The starting design is a 93-residue minibinder that lays one of its strands alongside a strand of its target, an NPCBM/NEW2 domain-containing protein from Streptomyces.

Target sequence: MGSVDLRGRTYPQSVSLRVDRDTLPANDVEYSLGGSWKRFVATIGVSDDSPTGGSLTFELNGDNRILYMQQLSKGDPRELRFAVAGMQTLKLKVKFTRGEYYDNYSHGVWGDARLEK

Starting binder: NNYKGGIIEVPATEKQKKIVEKMEDKFDIGASVYDKKNKKLTLFRSTEQEAKYAEIVEKYKKKLDKGEITEEEFEELLEKDAKKLSEEFKKKN

Folding the sequences together gives this model.
């Protein structure tokens, strides 16, 4: 989608998935890879404009199998590099895991998400 | 939920992580996650090739951390073994 900030750094080509504890506790986007790609790269994290103290669970699925799953809090991003050779689908999923206050929403960000040959 | 094929975690500076990434890109091998805050590199062992690569990285990182090799030697040794591993798996096409 657009530019987002994680731990004070701007990621201009990011997929941002909004979640809300009560109305949209999970969100995802799915890509058809067609077996054409070798690697998925992204920097993931809870957006800087999200409430402090909450956490989200990030999940990367290839062909409906979990490749990676991690609970992250704001200010604690991860740099991912995963092989996807031969895979037909890739799903980027975010789930609301924990918050200090139940009324808040959060954005789980897949910063500069890209596929590489 | 740790991946069922297991993982290897090594401490790594950003420079050392970039050396490992360079080999992943150059030879199309490996799967990794970097935690910049804690300077921790996780190497996944989901395939046979990934498992062998993770073991190679761990072997030379241990030698580097013990002072048995330099960072330049770490890069050179890793590149040599990663190239051999990549060539081995290309023959199995």

In the binder's second strand, Ser32 and Tyr34 form backbone hydrogen bonds with target Arg81 and Glu79. Between them, binder Val33 nestles among target Tyr68, Arg78, Leu80 and Phe82. The binder's first helix adds salt bridges: Lys17 to target Glu79, Glu24 to target Arg81, and Asp25 to target Arg39 and Arg81.

All structures and binding changes here are computed predictions, unconfirmed by measurement. Each round makes substitutions in the best binder so far, called the template, and is judged against it.

## Round 1: Adding a hydroxyl

What does Phe44Tyr do in the third strand?

Result: It is predicted to be neutral, and the template stays. Either ring rests against target Tyr68 and Phe82, and the hydroxyl finds no new partner.

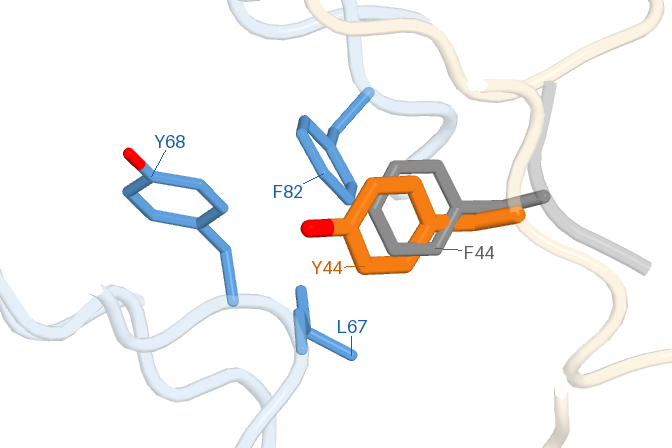
Phe44Tyr beside target Leu67, Tyr68 and Phe82, with the old side chain gray, the new one orange and target residues blue. In every panel, a dashed line is a polar contact in that particular model; only those that persist from model to model count as bonds in the text.

## Round 2: Two loop positions

How does the loop pair Lys36Arg + Ser46Gln fare?

Result: It outperforms the template in silico and replaces it. Binder Lys36 merely sat near the like charge of target Arg9. Arg36 lies against target Arg7 and Arg9 and hydrogen bonds to the backbone of target Leu6 and Arg7, which may outweigh the repulsion. Binder Gln46 grazes target Leu67, and binder Glu14 gains a salt bridge to target Arg9. Neither substitution can be credited alone.

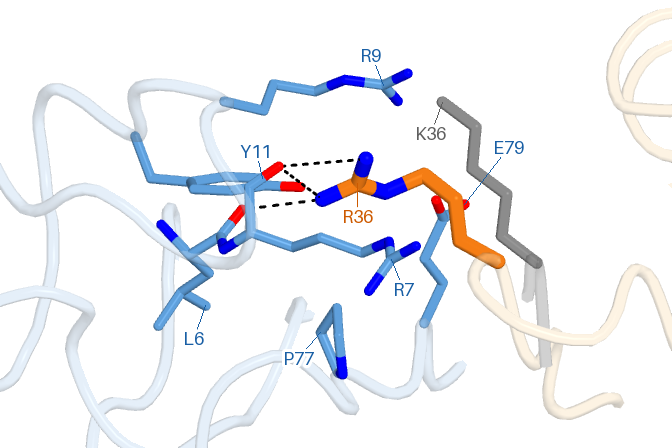
Lys36Arg with target Leu6, Arg7, Arg9 and Glu79.

## Round 3: Proline and alanine

What follows from Glu24Pro + Val33Ala, in the first helix and second strand?

Result: A predicted loss. Binder Pro24 gives up both the salt bridge to target Arg81 and a backbone hydrogen bond to target Arg39. Binder Ala33 only skims the patch that valine filled. Either could account for the decline.

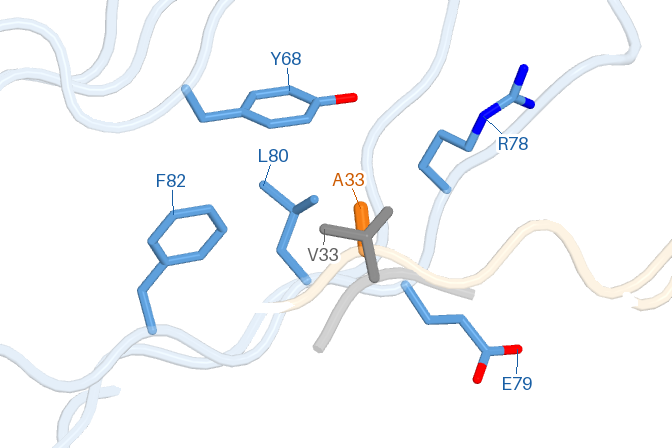
Val33Ala with target Tyr68, Arg78, Leu80 and Phe82.

## Round 4: Reversing a charge

Does Asp28Lys, in the loop after the first helix, matter?

Result: The prediction is essentially unchanged, so Asp28 stays. Its salt bridge to target Lys38 disappears in the variant, but the binder shifts, and its Asp25 and Glu24 form bridges to target Lys38 and Arg39. These neighbouring acids may compensate.

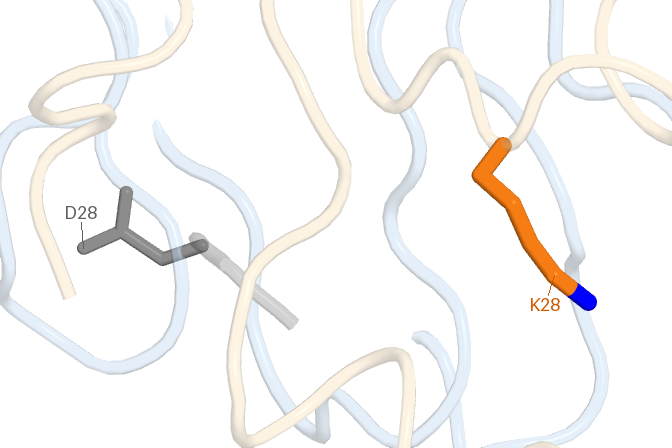
Asp28Lys, with the old binder laid onto the new pose.

## Round 5: A different ring

What happens with Tyr34His in the second strand?

Result: It underperforms by a wide margin in silico. Histidine keeps the backbone hydrogen bond with target Glu79 but no longer lies against that residue, and binder Arg36 loses its bond to target Leu6. Tyrosine's larger ring seems to supply support that strand pairing alone cannot.

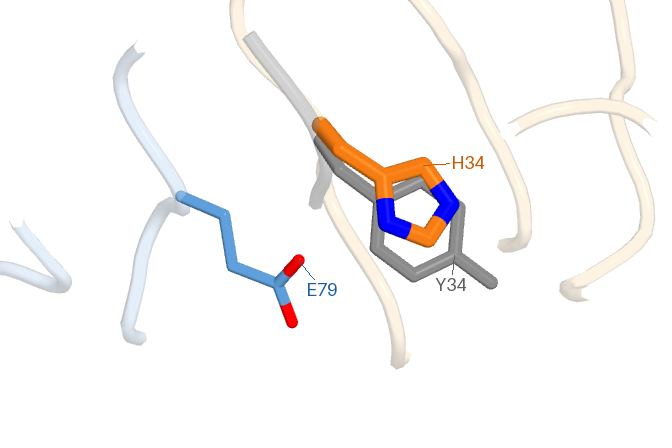
Tyr34His beside target Glu79.

## Round 6: Removing a side chain

How does the loop respond to Asp28Gly?

Result: The change is predicted to be neutral and is not kept. Glycine trades the salt bridge with target Lys38 for a faint contact with target Arg39. As in round 4, that bridge looks dispensable.

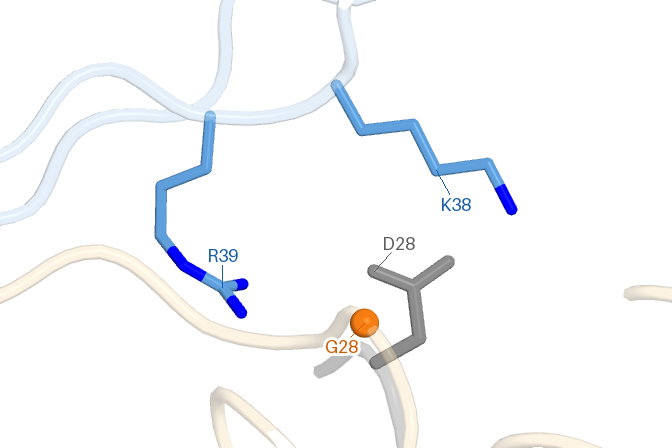
Asp28Gly with target Lys38 and Arg39.

## Round 7: Alanine to serine

What does Ala31Ser do in the second strand?

Result: It brings a predicted gain and joins the template. Alanine only brushed target Arg81 and Phe82. Serine sits against Phe82 and hydrogen bonds to the backbone of target Ala83. A small polar side chain probably suits this spot because it can reach the target's backbone without crowding it.

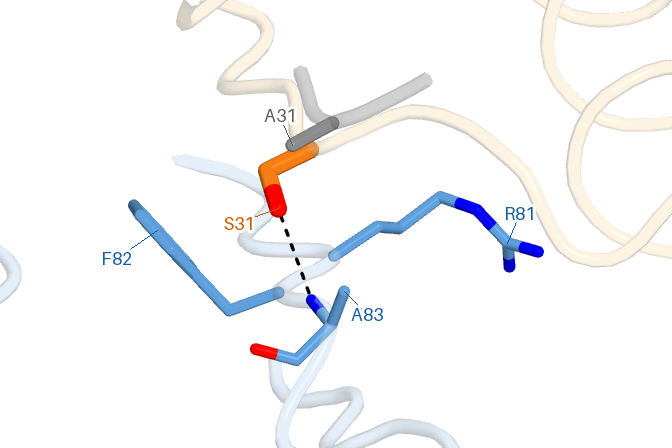
Ala31Ser with target Arg81, Phe82 and Ala83.

## Round 8: Adjacent positions

What about Gly30Asp + Ser31Phe, where the loop enters the second strand?

Result: The pair is predicted to be strongly deleterious. The variant cannot be placed reliably, so its contacts are unknown. In the template, the Gly30 backbone bonds to target Arg39 and Ser31 to target Ala83, and larger residues may not fit such a close approach.

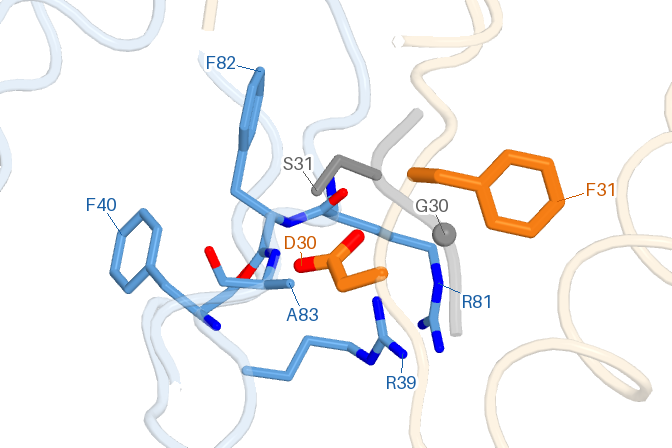
Gly30Asp + Ser31Phe laid onto the earlier pose, with target Arg39, Phe82 and Ala83.

## Round 9: Two aromatics

How does Ser31Tyr + Glu50Phe, in the second strand and second helix, compare?

Result: A large predicted loss. Binder Tyr31 still meets target Phe82 but lacks serine's bond to target Ala83, while binder position 50 only grazes Ala83 before and after. The binder shifts, and its Gly30 loses the bond to target Arg39. Bulk at position 31 is again a suspect, though it is not tested alone.

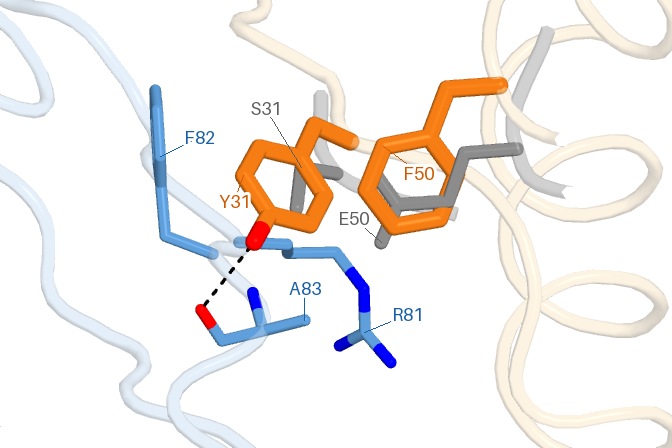
Ser31Tyr + Glu50Phe with target Arg81, Phe82 and Ala83.

## Round 10: Along the first helix

What comes of replacing two helix charges through Lys17Asn + Glu21Trp?

Result: The variant underperforms badly in silico, with no dependable docking arrangement. In the template, Lys17 pairs with target Glu79, and Glu21 leans on target Arg81. Losing the salt bridge, adding a bulky ring, or both could be responsible.

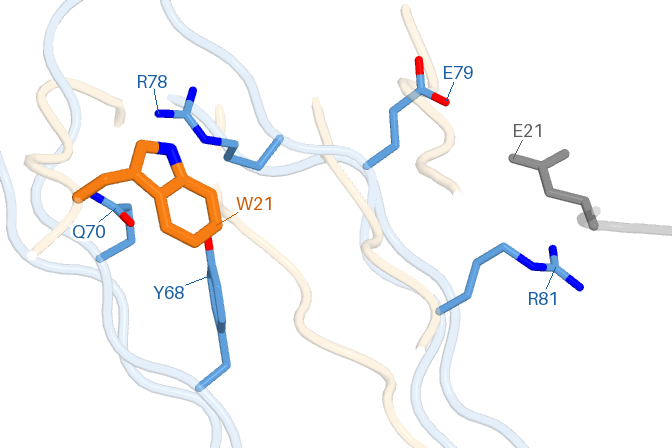
Glu21Trp laid onto the earlier pose, with target Tyr68, Arg78, Glu79 and Arg81.

## Round 11: Charges to amides

And what of Glu14Gln + Lys17Asn in the same helix?

Result: This is predicted to be deleterious. Binder Gln14 exchanges a salt bridge with target Arg9 for a hydrogen bond to target Glu79, which the short, uncharged Asn17 hardly reaches. Both variants lacking Lys17 decline, suggesting that its bridge matters, although each carries a second substitution.

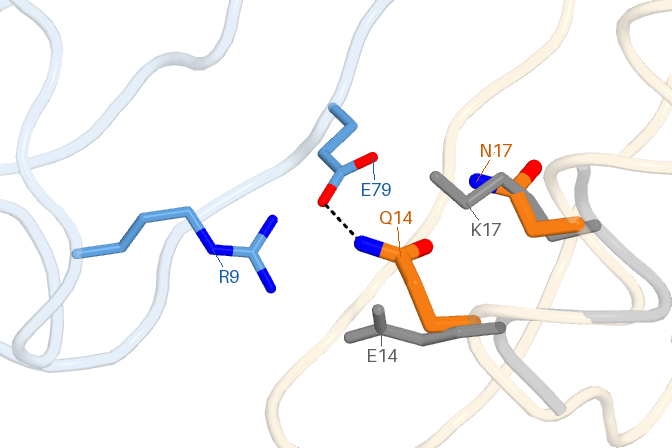
Glu14Gln + Lys17Asn with target Arg9 and Glu79.

## Round 12: The middle of the strand

How does the second strand take Val33Ile + Tyr34Lys?

Result: The predicted loss is large, and the binder's placement becomes uncertain. Isoleucine adds bulk where valine fitted against target Tyr68 and Phe82, and lysine removes the ring that lay on target Glu79. The latter echoes round 5, but the two effects cannot be separated.

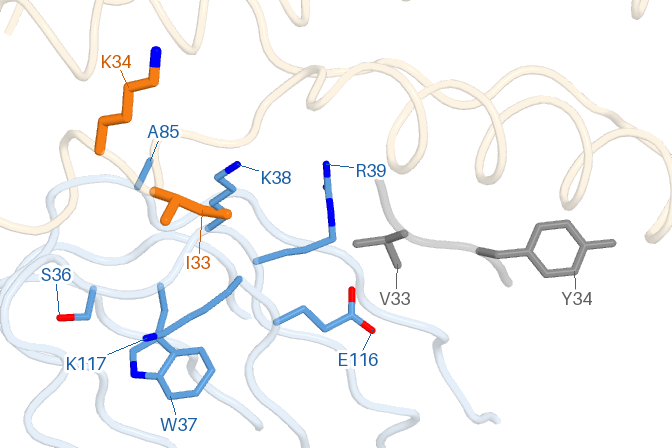
Val33Ile + Tyr34Lys laid onto the earlier pose, with target residues including Lys38, Arg39 and Glu116.

## Round 13: Two aspartates

What is the effect of Asp25Glu + Asp35Tyr, in the first helix and second strand?

Result: It falls far below the template in silico and yields no trustworthy pose. Binder Asp25 bridged target Arg39 and Arg81, and binder Asp35 bridged target Arg78. Lengthening one acid may spoil its geometry, while replacing the other removes a charge pair.

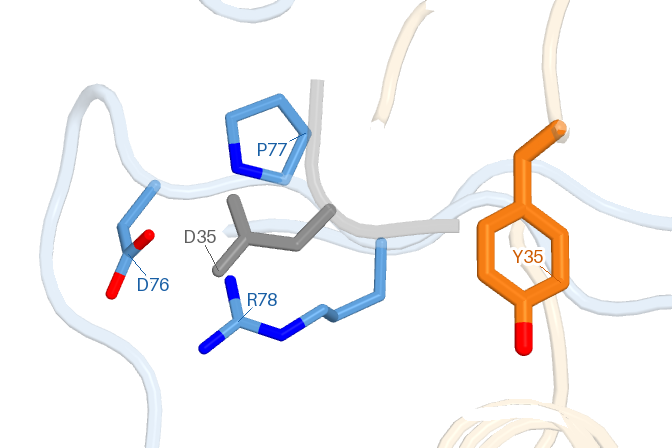
Asp35Tyr laid onto the earlier pose, with target Asp76, Pro77 and Arg78.

## Round 14: A polar swap

Does Ile29Asn, in the loop before the second strand, change anything?

Result: It is predicted to be strongly deleterious, leaving the binding mode unresolved. Binder Ile29 bonded to target Arg39 through its backbone, which asparagine could also do, so that contact does not explain the result. Perhaps the hydrophobic side chain holds the loop in shape.

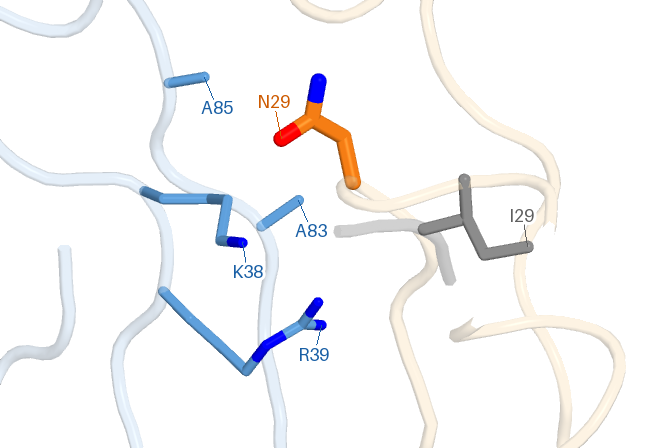
Ile29Asn with target Lys38, Arg39, Ala83 and Ala85.

## Round 15: Trading hydroxyls

What does Phe44Tyr + Tyr53Phe do, in the third strand and second helix?

Result: The pair is predicted to be beneficial and becomes the template. Binder Tyr44 keeps the contacts with target Tyr68 and Phe82, and position 53 has no lasting target contact either way. Binder Gln46 now settles against target Leu67, and binder Arg36 no longer sits near the like charge of target Arg7. Since Phe44Tyr alone was neutral in the starting design, an indirect effect of Phe53 or of the combination is plausible.

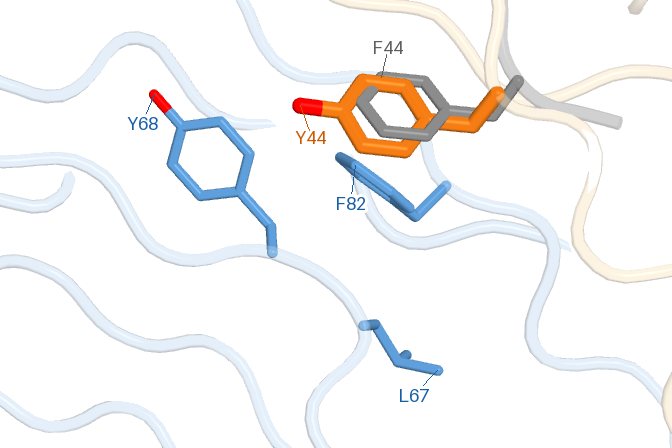
Phe44Tyr with target Leu67, Tyr68 and Phe82.

## Round 16: Valine to tyrosine

How does Val33Tyr fare in the second strand?

Result: It underperforms heavily in silico. Tyrosine reaches target Tyr68, Arg78 and Leu80 but loses Phe82. Binder Tyr44 also parts from target Tyr68, and binder Gln46 from target Leu67. The ring appears too large, pushing its neighbours off the surface.

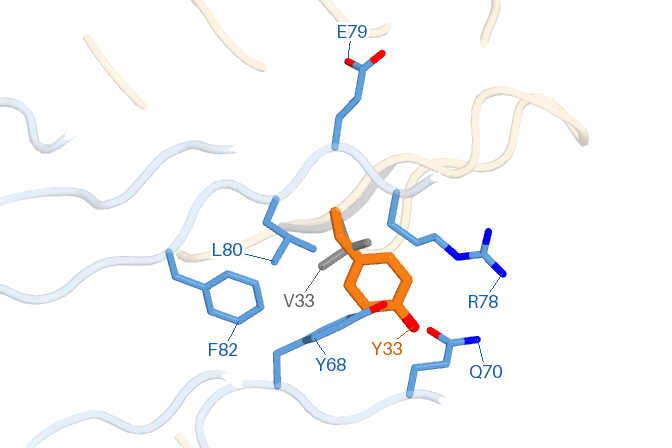
Val33Tyr with target Tyr68, Arg78, Leu80 and Phe82.

## Round 17: A ring and a charge

What happens with Val33Phe + Arg36Glu, in the second strand and the following loop?

Result: A large predicted loss. Binder Glu36 gains a salt bridge to target Arg7 but gives up arginine's bridge to target Glu79 and its contact with target Arg9. Binder Phe33 misses target Phe82, and binder Tyr44 and Gln46 lose the same contacts as in round 16. That repetition points to ring size more than to tyrosine's hydroxyl, though Glu36 may contribute.

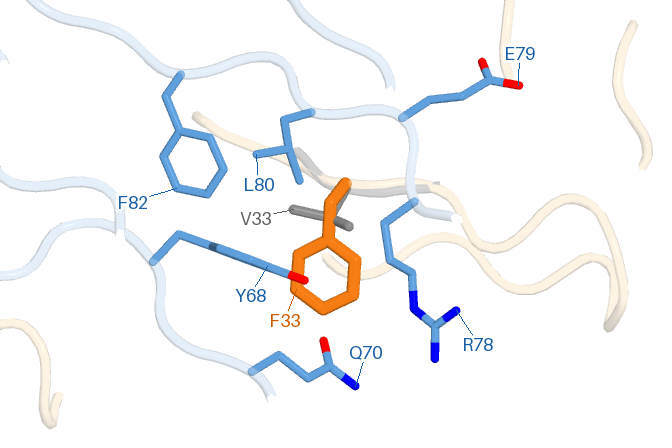
Val33Phe with target Tyr68, Arg78, Leu80 and Phe82.

## The final design

The best design is the template from round 15, carrying Ala31Ser + Lys36Arg + Phe44Tyr + Ser46Gln + Tyr53Phe. It far outperforms the start in silico, and its interface is modelled with confidence.

Final binder: NNYKGGIIEVPATEKQKKIVEKMEDKFDIGSSVYDRKNKKLTLYRQTEQEAKFAEIVEKYKKKLDKGEITEEEFEELLEKDAKKLSEEFKKKN

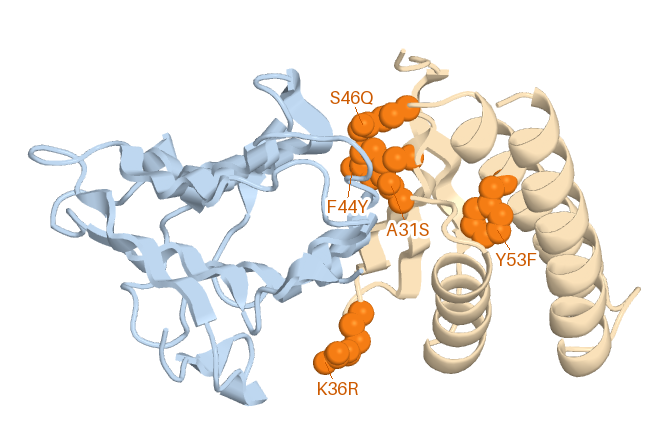
The final complex, with the target pale blue, the binder pale orange and side chains that differ from the start as orange spheres.

## What this target wants

The predictions favor a binder strand paired with the backbone of target Glu79 and Arg81, carrying closely sized side chains. On the binder, that means serine at 31 to bond with target Ala83, compact valine at 33 against target Tyr68 and Phe82, and tyrosine at 34 across target Glu79. Either phenylalanine or tyrosine at binder position 44 covers the same aromatic patch as the valine.

Around this core, the favored binder keeps acids at 24, 25 and 35 facing the target's arginines, and Lys17 opposite target Glu79. It also carries Arg36 with Gln46, and Tyr44 with Phe53. Support for all of these comes from paired substitutions, so individual roles are less certain. The charge at binder position 28 appears optional.

The predictions disfavor aromatic rings at binder position 33, histidine at 34 and asparagine in place of Ile29. More tentatively, they also argue against shrinking Val33, putting proline at 24, or adding bulk at 30 and 31.